Researcher: The target is a DUF4180 domain-containing protein from Eubacteriales, possibly just one domain of it. The site is a mostly helical surface, and the binder is a 79-residue minibinder.

Target: MNTIVKNGVTISVADRTLRLESVQDILDLIVSASFMAHSAGVVVFRETLPERFFDLKSGLAGDMLQKFSNYNLRLAIVGDFSGYTSKSLKDFIYECNKGRLIFFKPDLEAAADALSSV

Starting binder: MNEKALEILIEAYSLIKDFEYDNDDDDDDEAKEVLEQLKKFFIRVFKSIKKMKNPDDAINIAKSAKRLVKKVIKEAKSQ

A model of the two together, with the target as the first chain:
């Protein structure tokens, strides 16, 4: 997992080849980013997350994102989210982007900007 | 501290000590940097687990820490 520094903030960037299929995979990511790299934020790519993450009824998104909140680690998910038609998912993405903890962004530059902002 | 989480941390610490022993040659500055990183990492994890109230969280974080220690040591040895 690579790190970058932007505006004095250390950000960990997850490998695109990861398969983040379970909460344990998220904990492995958090340990690497927070405890090893001492990062304040993590970027993951949409293709590393299973389709179940984007089905809110599965509960997977809630379970995974709660771990980031529990360890005070901010997250940006990079990808194209325009193909999702569920109103609840669209509303969830919109509300996350208004907050400070979880961001859905189209590219790495936008994600890094969000994670390095106050 | 949860006893199972502590057992796993002791296993992770043992891996770090084995790596230190195997690399006590003062010619390898890269190995010394990896060792320092692993020791700092271990302290951070230990402190975090000490204050965890949920025993499942403590165990799962300890497992993740051990996995990462193994991975870092394996990568350092493969050079």
């Amino acid at each position: 997992m690579n790190t970058i520094v932007k505006n004095g903030v250390t950000i960990s960037v997850a490998d695109r080849t990861l398969r983040l299929e379970s909460v344990q995979d998220i904990l492995d990511l958090i340990v690497s980013a927070s405890f090893m790299a001492h990062s304040a934020g993590v970027v993951v790519f949409r293709e590393t997350l299973p389709e179940r993450f984007f089905d809110l009824k599965s509960g997977l998104a809630g379970d995974m994102l709660q771990k980031f909140s529990n360890y005070n680690l901010r997250l940006a998910i990079v990808g194209d989210f325009s193909g999702y038609t569920s109103k609840s998912l669209k509303d969830f993405i919109y509300e996350c982007n208004k907050g400070r903890l979880i961001f859905f962004k189209p590219d790495l530059e936008a994600a890094a900007d969000a994670l390095s902002s106050v | 501290m949860n006893e199972k989480a502590l057992e796993i941390l002791i296993e992770a610490y043992s891996l770090i000590k084995d790596f230190e022993y195997d690399n006590d040659d003062d010619d390898d500055d890269e190995a010394k940097e990896v060792l320092e990183q692993l020791k700092k990492f271990f302290i951070r994890v230990f402190k975090s687990i000490k204050k965890m109230k949920n025993p499942d969280d403590a165990i799962n974080i300890a497992k993740s820490a051990k996995r990462l220690v193994k991975k870092v040591i394996k990568e350092a040895k493969s050079q």

Modeller: All structures and binding effects here are computed estimates that experiments would have to confirm. The starting binder has no reliably predicted position on the target. Each variant is compared with the working design, meaning the best so far.

Researcher: Is binding lost with N60D and L68Q, both in the binder's third helix?

Modeller: No, predicted binding is about the same. One mutation adds a negative charge and the other makes a hydrophobic side chain polar. Neither design settles into a clear binding mode, and the starting binder stays as the working design.

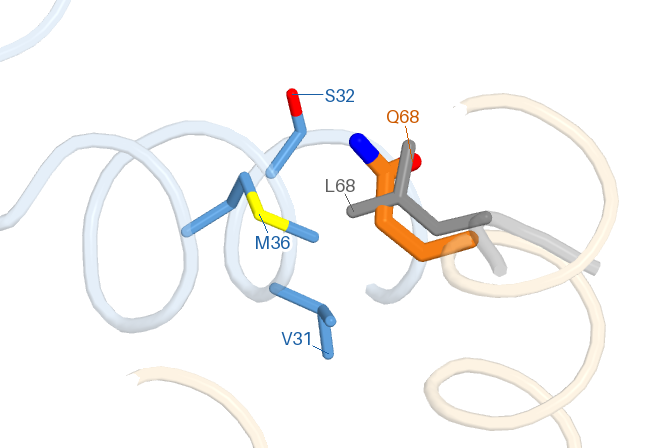
Binder mutation L68Q near target V31, S32 and M36, with the old side chain gray, the new one orange and target residues blue. In every panel, a dashed line is a polar contact in that particular model; the text counts only contacts that most of the models share.

Researcher: Does the variant with L38F and R44E, in the second helix, gain or lose affinity?

Modeller: It loses predicted affinity. Position 38 gains an aromatic ring and position 44 flips from positive to negative. The placement remains uncertain, so neither change can be tied to a contact.

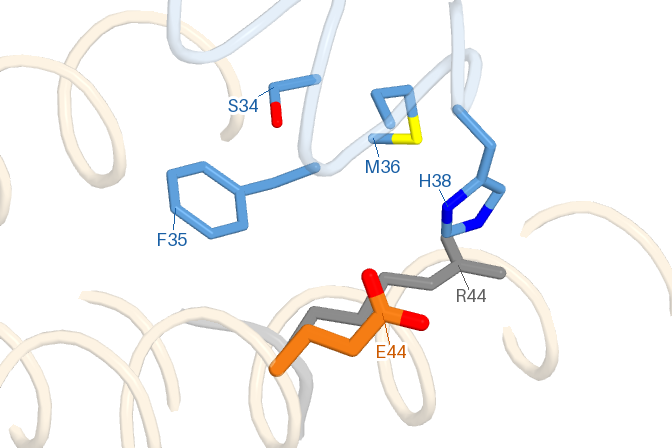
Binder mutation R44E with target S34, F35, M36 and H38.

Researcher: Does S64K, in the third helix, make a better or a worse binder?

Modeller: A worse one, as modelled. A small serine becomes a long, positively charged lysine. Size or charge could be responsible, but there is no dependable interface to inspect.

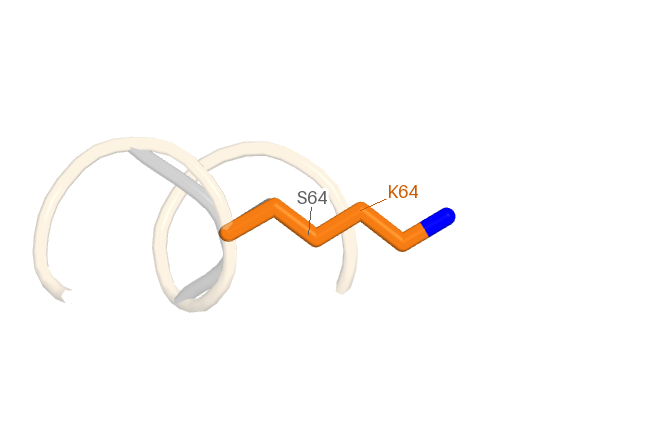
Binder mutation S64K, with the old binder overlaid on the new pose and no target residue close enough to draw.

Researcher: Is binding lost with D57G and L68W?

Modeller: Yes, it is predicted to decline. Both lie in the third helix, where glycine removes a charge and may loosen the backbone, while tryptophan adds considerable bulk. The binder is still not clearly docked, and the effects cannot be separated.

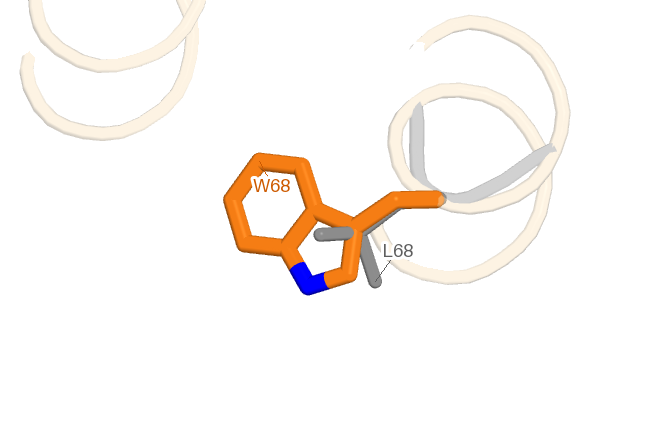
Binder mutation L68W, with the old binder overlaid on the new pose and no target residue close enough to draw.

Researcher: Does affinity rise or fall with D57N and S64K together?

Modeller: Computed affinity falls. Asparagine keeps roughly the shape of aspartate without its charge. The lysine is already unfavorable alone, and neutralizing position 57 does not rescue it or define an interface.

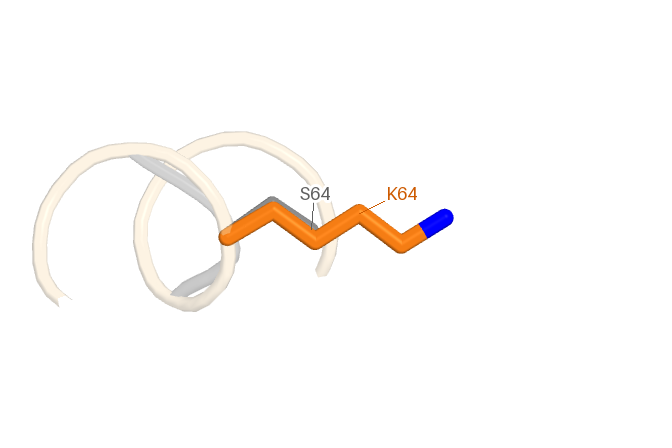
Binder mutation S64K in this variant, with the old binder overlaid on the new pose and no target residue close enough to draw.

Researcher: Is the binder better or worse with L38S?

Modeller: Worse, by prediction. Serine strips a hydrophobic side chain from the second helix. That could weaken the binder's own core, though the pose is too uncertain for contacts to explain it.

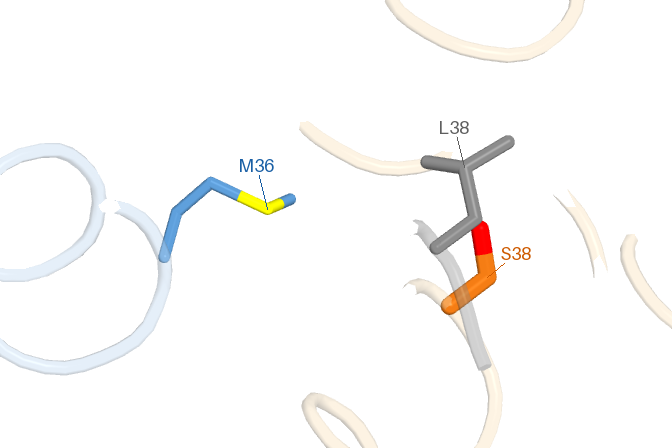
Binder mutation L38S beside target M36.

Researcher: Do N60L and L68Y cost any binding?

Modeller: Yes, modelled binding declines. The third helix gains a leucine in place of an amide and a large aromatic ring in place of a leucine. The added hydrophobic surface does not secure a place on the target.

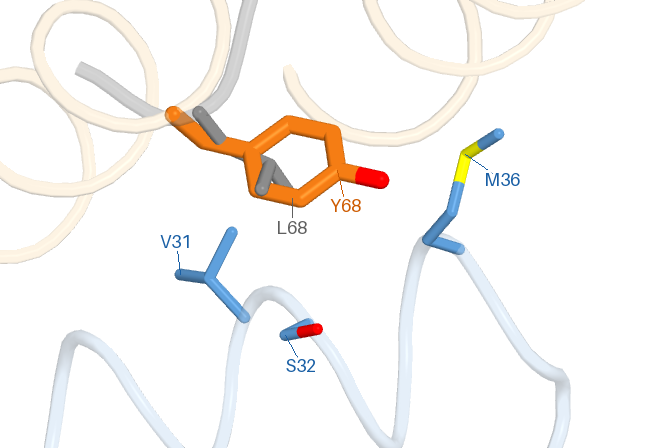
Binder mutation L68Y with target V31, S32 and M36.

Researcher: Does the V45L and D57S variant gain or lose affinity?

Modeller: It is expected to lose affinity. Leucine enlarges a hydrophobic side chain in the second helix, and serine removes a negative charge from the third. With the docking unresolved, either could be the cause.

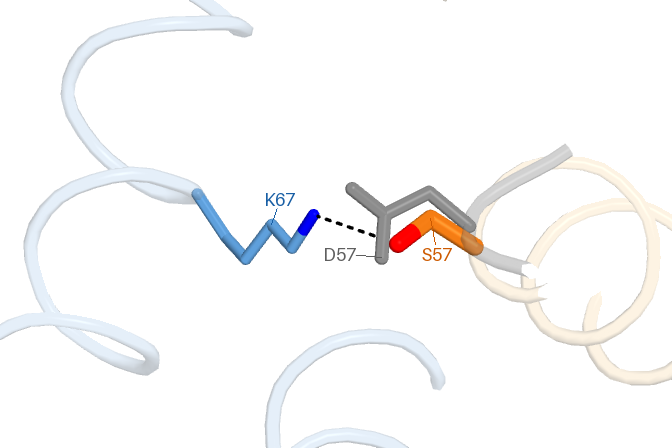
Binder mutation D57S and target K67, with the old binder overlaid on the new pose.

Researcher: Would I61M with S64T give a better or a worse binder?

Modeller: A worse one, the predictions say. These are neighbors on one face of the third helix. Methionine is longer and more flexible than isoleucine, and threonine adds a methyl branch to serine. No trustworthy contacts emerge to account for the result.

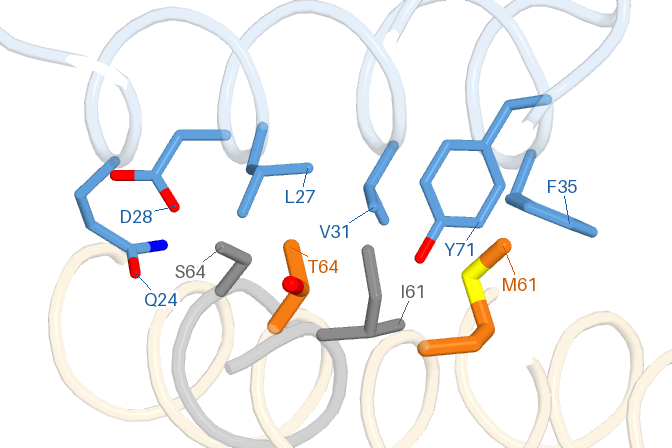
Binder mutations I61M and S64T with target Q24, L27, D28, V31, F35 and Y71.

Researcher: Is binding lost with F41M and R44F?

Modeller: Yes, computed binding drops. In effect, an aromatic ring moves one turn along the second helix and a positive charge disappears. The binder's orientation stays uncertain, so I cannot assign the loss to either position.

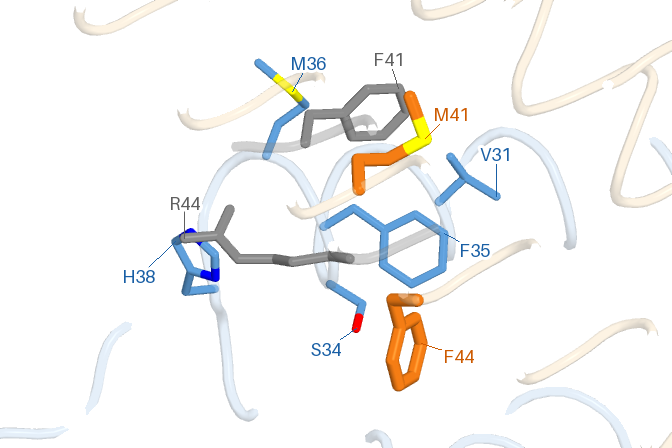
Binder mutations F41M and R44F with target V31, S34, F35, M36 and H38.

Researcher: And does F41V alone gain or lose affinity?

Modeller: It loses predicted affinity. Valine is hydrophobic too, but smaller and less suited to a helix. No contacts can be relied on here, though the result suggests that hydrophobicity alone is not enough at position 41.

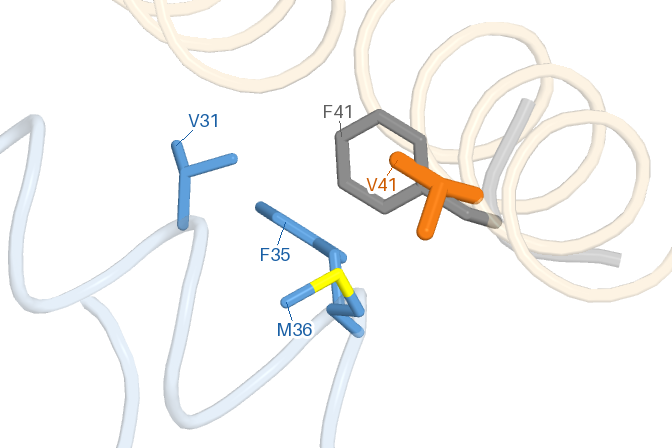
Binder mutation F41V with target V31, F35 and M36.

Researcher: Does S64D make the binder better or worse?

Modeller: Worse in the model, again without a settled pose. Both a positive and a negative side chain are unfavorable at position 64, which hints that it dislikes charge, extra bulk or both.

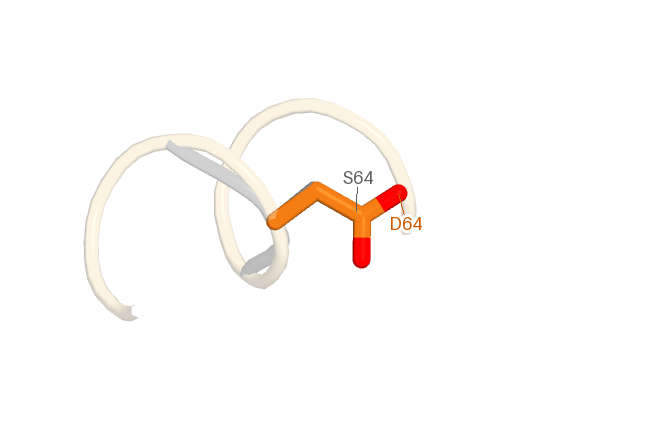
Binder mutation S64D, with the old binder overlaid on the new pose and no target residue close enough to draw.

Researcher: Is binding lost with S48R and S64A?

Modeller: No, there is a large predicted gain, and the binder now takes a well-defined position. R48, in its second helix, lies against target F35 and Y71 and hydrogen bonds to the backbone of target N70. Arginine suits such a spot because its long chain and flat end can cover aromatic rings while still donating hydrogen bonds.

A64, in the third helix, sits against target D28 and V31. Alanine is small, nonpolar and favors helices, so it plausibly lets the two surfaces approach closely. That would fit the poorer results for variants with lysine, threonine or aspartate there. The mutations arrive together, so neither gets sole credit, and both enter the working design.

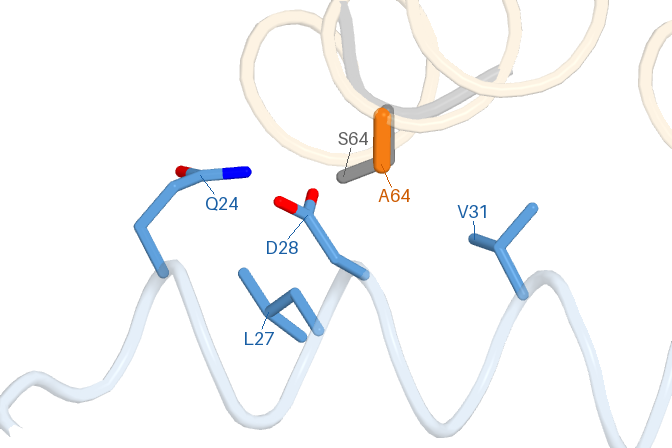
Binder mutation S64A with target Q24, L27, D28 and V31.

Researcher: On that background, does N60D gain or lose affinity?

Modeller: Neither; predicted affinity is about the same. Binder N60 touches target L27 and makes a backbone hydrogen bond with target Q24. Aspartate keeps the L27 contact without that bond, while binder A64 shifts from target D28 to L27. The bond therefore seems dispensable, and the working design keeps N60.

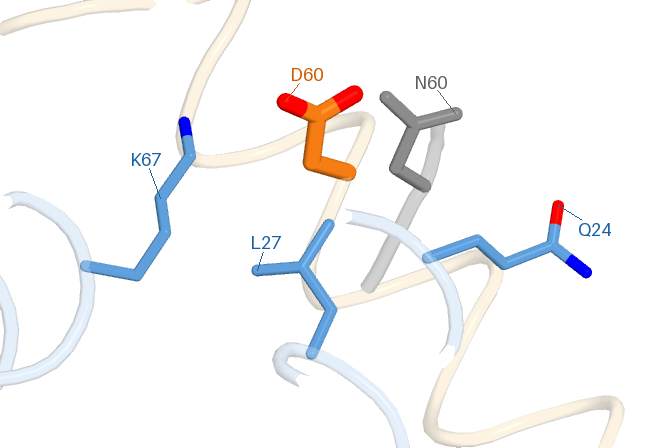
Binder mutation N60D with target Q24, L27 and K67.

Researcher: Do V45A and I61H make a better or a worse binder?

Modeller: A far worse one, as predicted. In the working design, V45 rests on target F35, and I61 meets target V31 and Y71. With the mutations, the defined binding mode disappears. Alanine has less reach, and histidine brings a polar ring to a largely hydrophobic patch. Either could undo the packing.

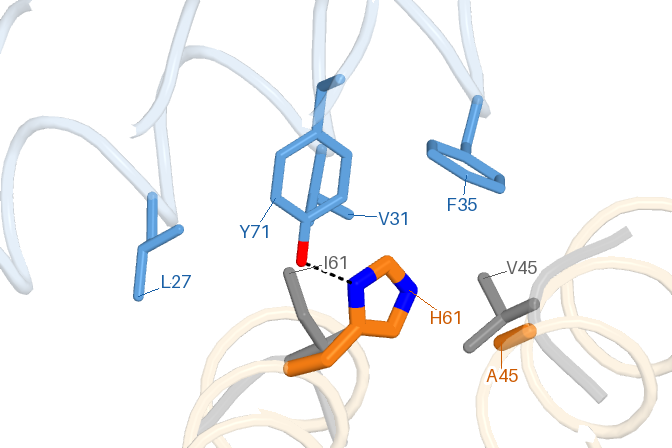
Binder mutations V45A and I61H with target L27, V31, F35 and Y71.

Researcher: Is binding lost with A64S and L68W?

Modeller: Yes, modelled binding falls steeply and the placement becomes uncertain. Binder A64 normally sits against target D28 and V31, and binder L68 against V31, S32 and M36. Serine returns a hydroxyl to a close contact, and tryptophan may be too large for the leucine's space. Since both change, this does not show whether R48 could manage without A64.

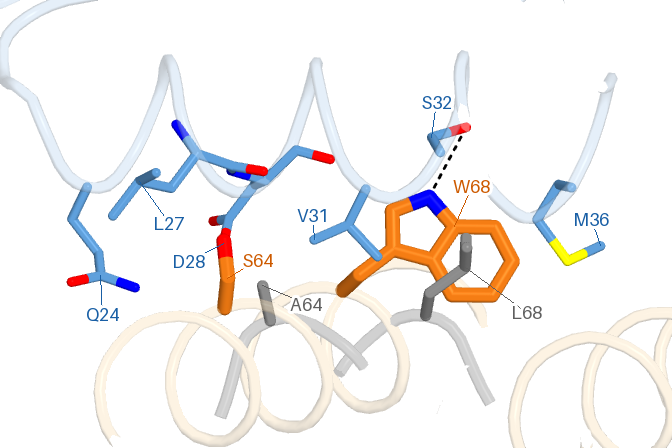
Binder mutations A64S and L68W with target Q24, L27, D28, V31, S32 and M36.

Researcher: Does the I61L variant gain or lose affinity?

Modeller: It gains a great deal of predicted affinity. Isoleucine touches target V31 and Y71, whereas leucine keeps Y71 and exchanges V31 for F35. The side chains are the same size, but leucine branches farther from the backbone, which probably fits the aromatic pair better and also suits a helix.

Binder A64 again moves from target D28 to L27, but it does that with N60D for no clear benefit, so the leucine's own fit is the likelier explanation. L61 joins R48 and A64 in the working design.

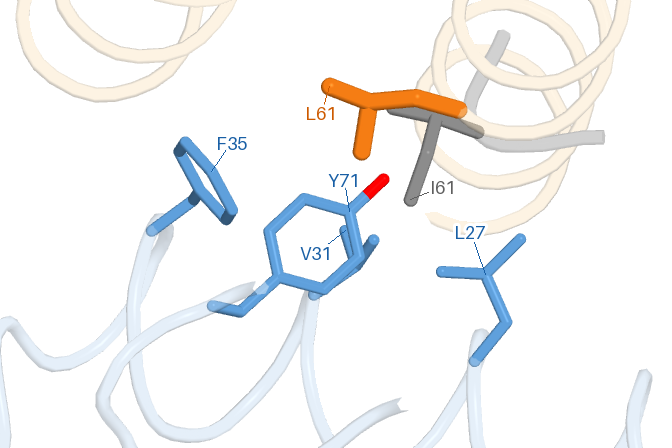
Binder mutation I61L with target L27, V31, F35 and Y71.

Researcher: Is the binder better or worse with Q37D and F41A, in the second helix?

Modeller: Far worse, by prediction. Binder position 37 touches target M36 as either glutamine or aspartate. Binder F41 spans target V31, F35 and M36, but alanine reaches only M36. New contacts from binder L38 and V72 to M36 do not compensate. Losing the ring is the likelier cause, consistent with F41V, although the added charge may contribute. Neither mutation is kept.

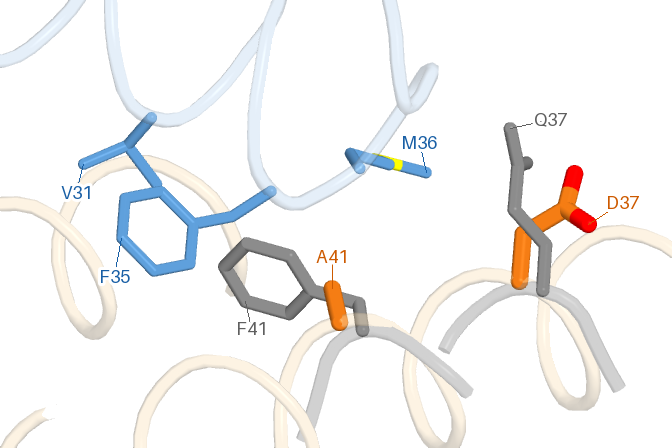
Binder mutations Q37D and F41A with target V31, F35 and M36.

Researcher: Which design is best overall?

Modeller: The one carrying S48R, I61L and S64A. It is predicted to bind far better than the start, with a confidently modelled interface.

Final binder: MNEKALEILIEAYSLIKDFEYDNDDDDDDEAKEVLEQLKKFFIRVFKRIKKMKNPDDAINLAKAAKRLVKKVIKEAKSQ

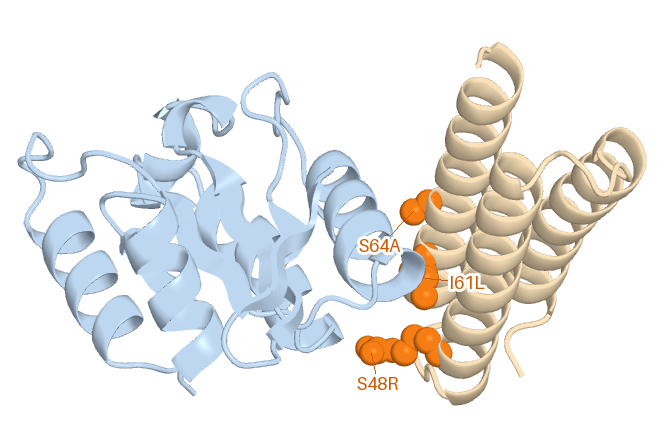
The final complex, with the target pale blue, the binder pale orange and side chains that differ from the start as orange spheres.

Researcher: What does this target want from a binder?

Modeller: The predictions favor close hydrophobic coverage of target V31, F35, M36 and Y71, supplied here by the binder's second and third helices. That means an aromatic ring at binder position 41, leucine at 61 against F35 and Y71, and a small alanine at 64 against L27 and V31. Binder V45 and L68 complete the surface with medium-sized hydrophobic side chains.

Around it, the model places long or charged residues. Binder R48 and R44 both lie against target F35 and hydrogen bond to the target backbone, at N70 and F35 respectively. Binder D57 forms a salt bridge with target K67, and binder R67 with target D28, though no variant isolates the value of those pairs.

The predictions argue against shrinking F41 or putting charge or bulk at 64. Less firmly, since these changes come paired with others, they disfavor histidine at 61, large aromatics at 68 and removing the charges at 44 and 57.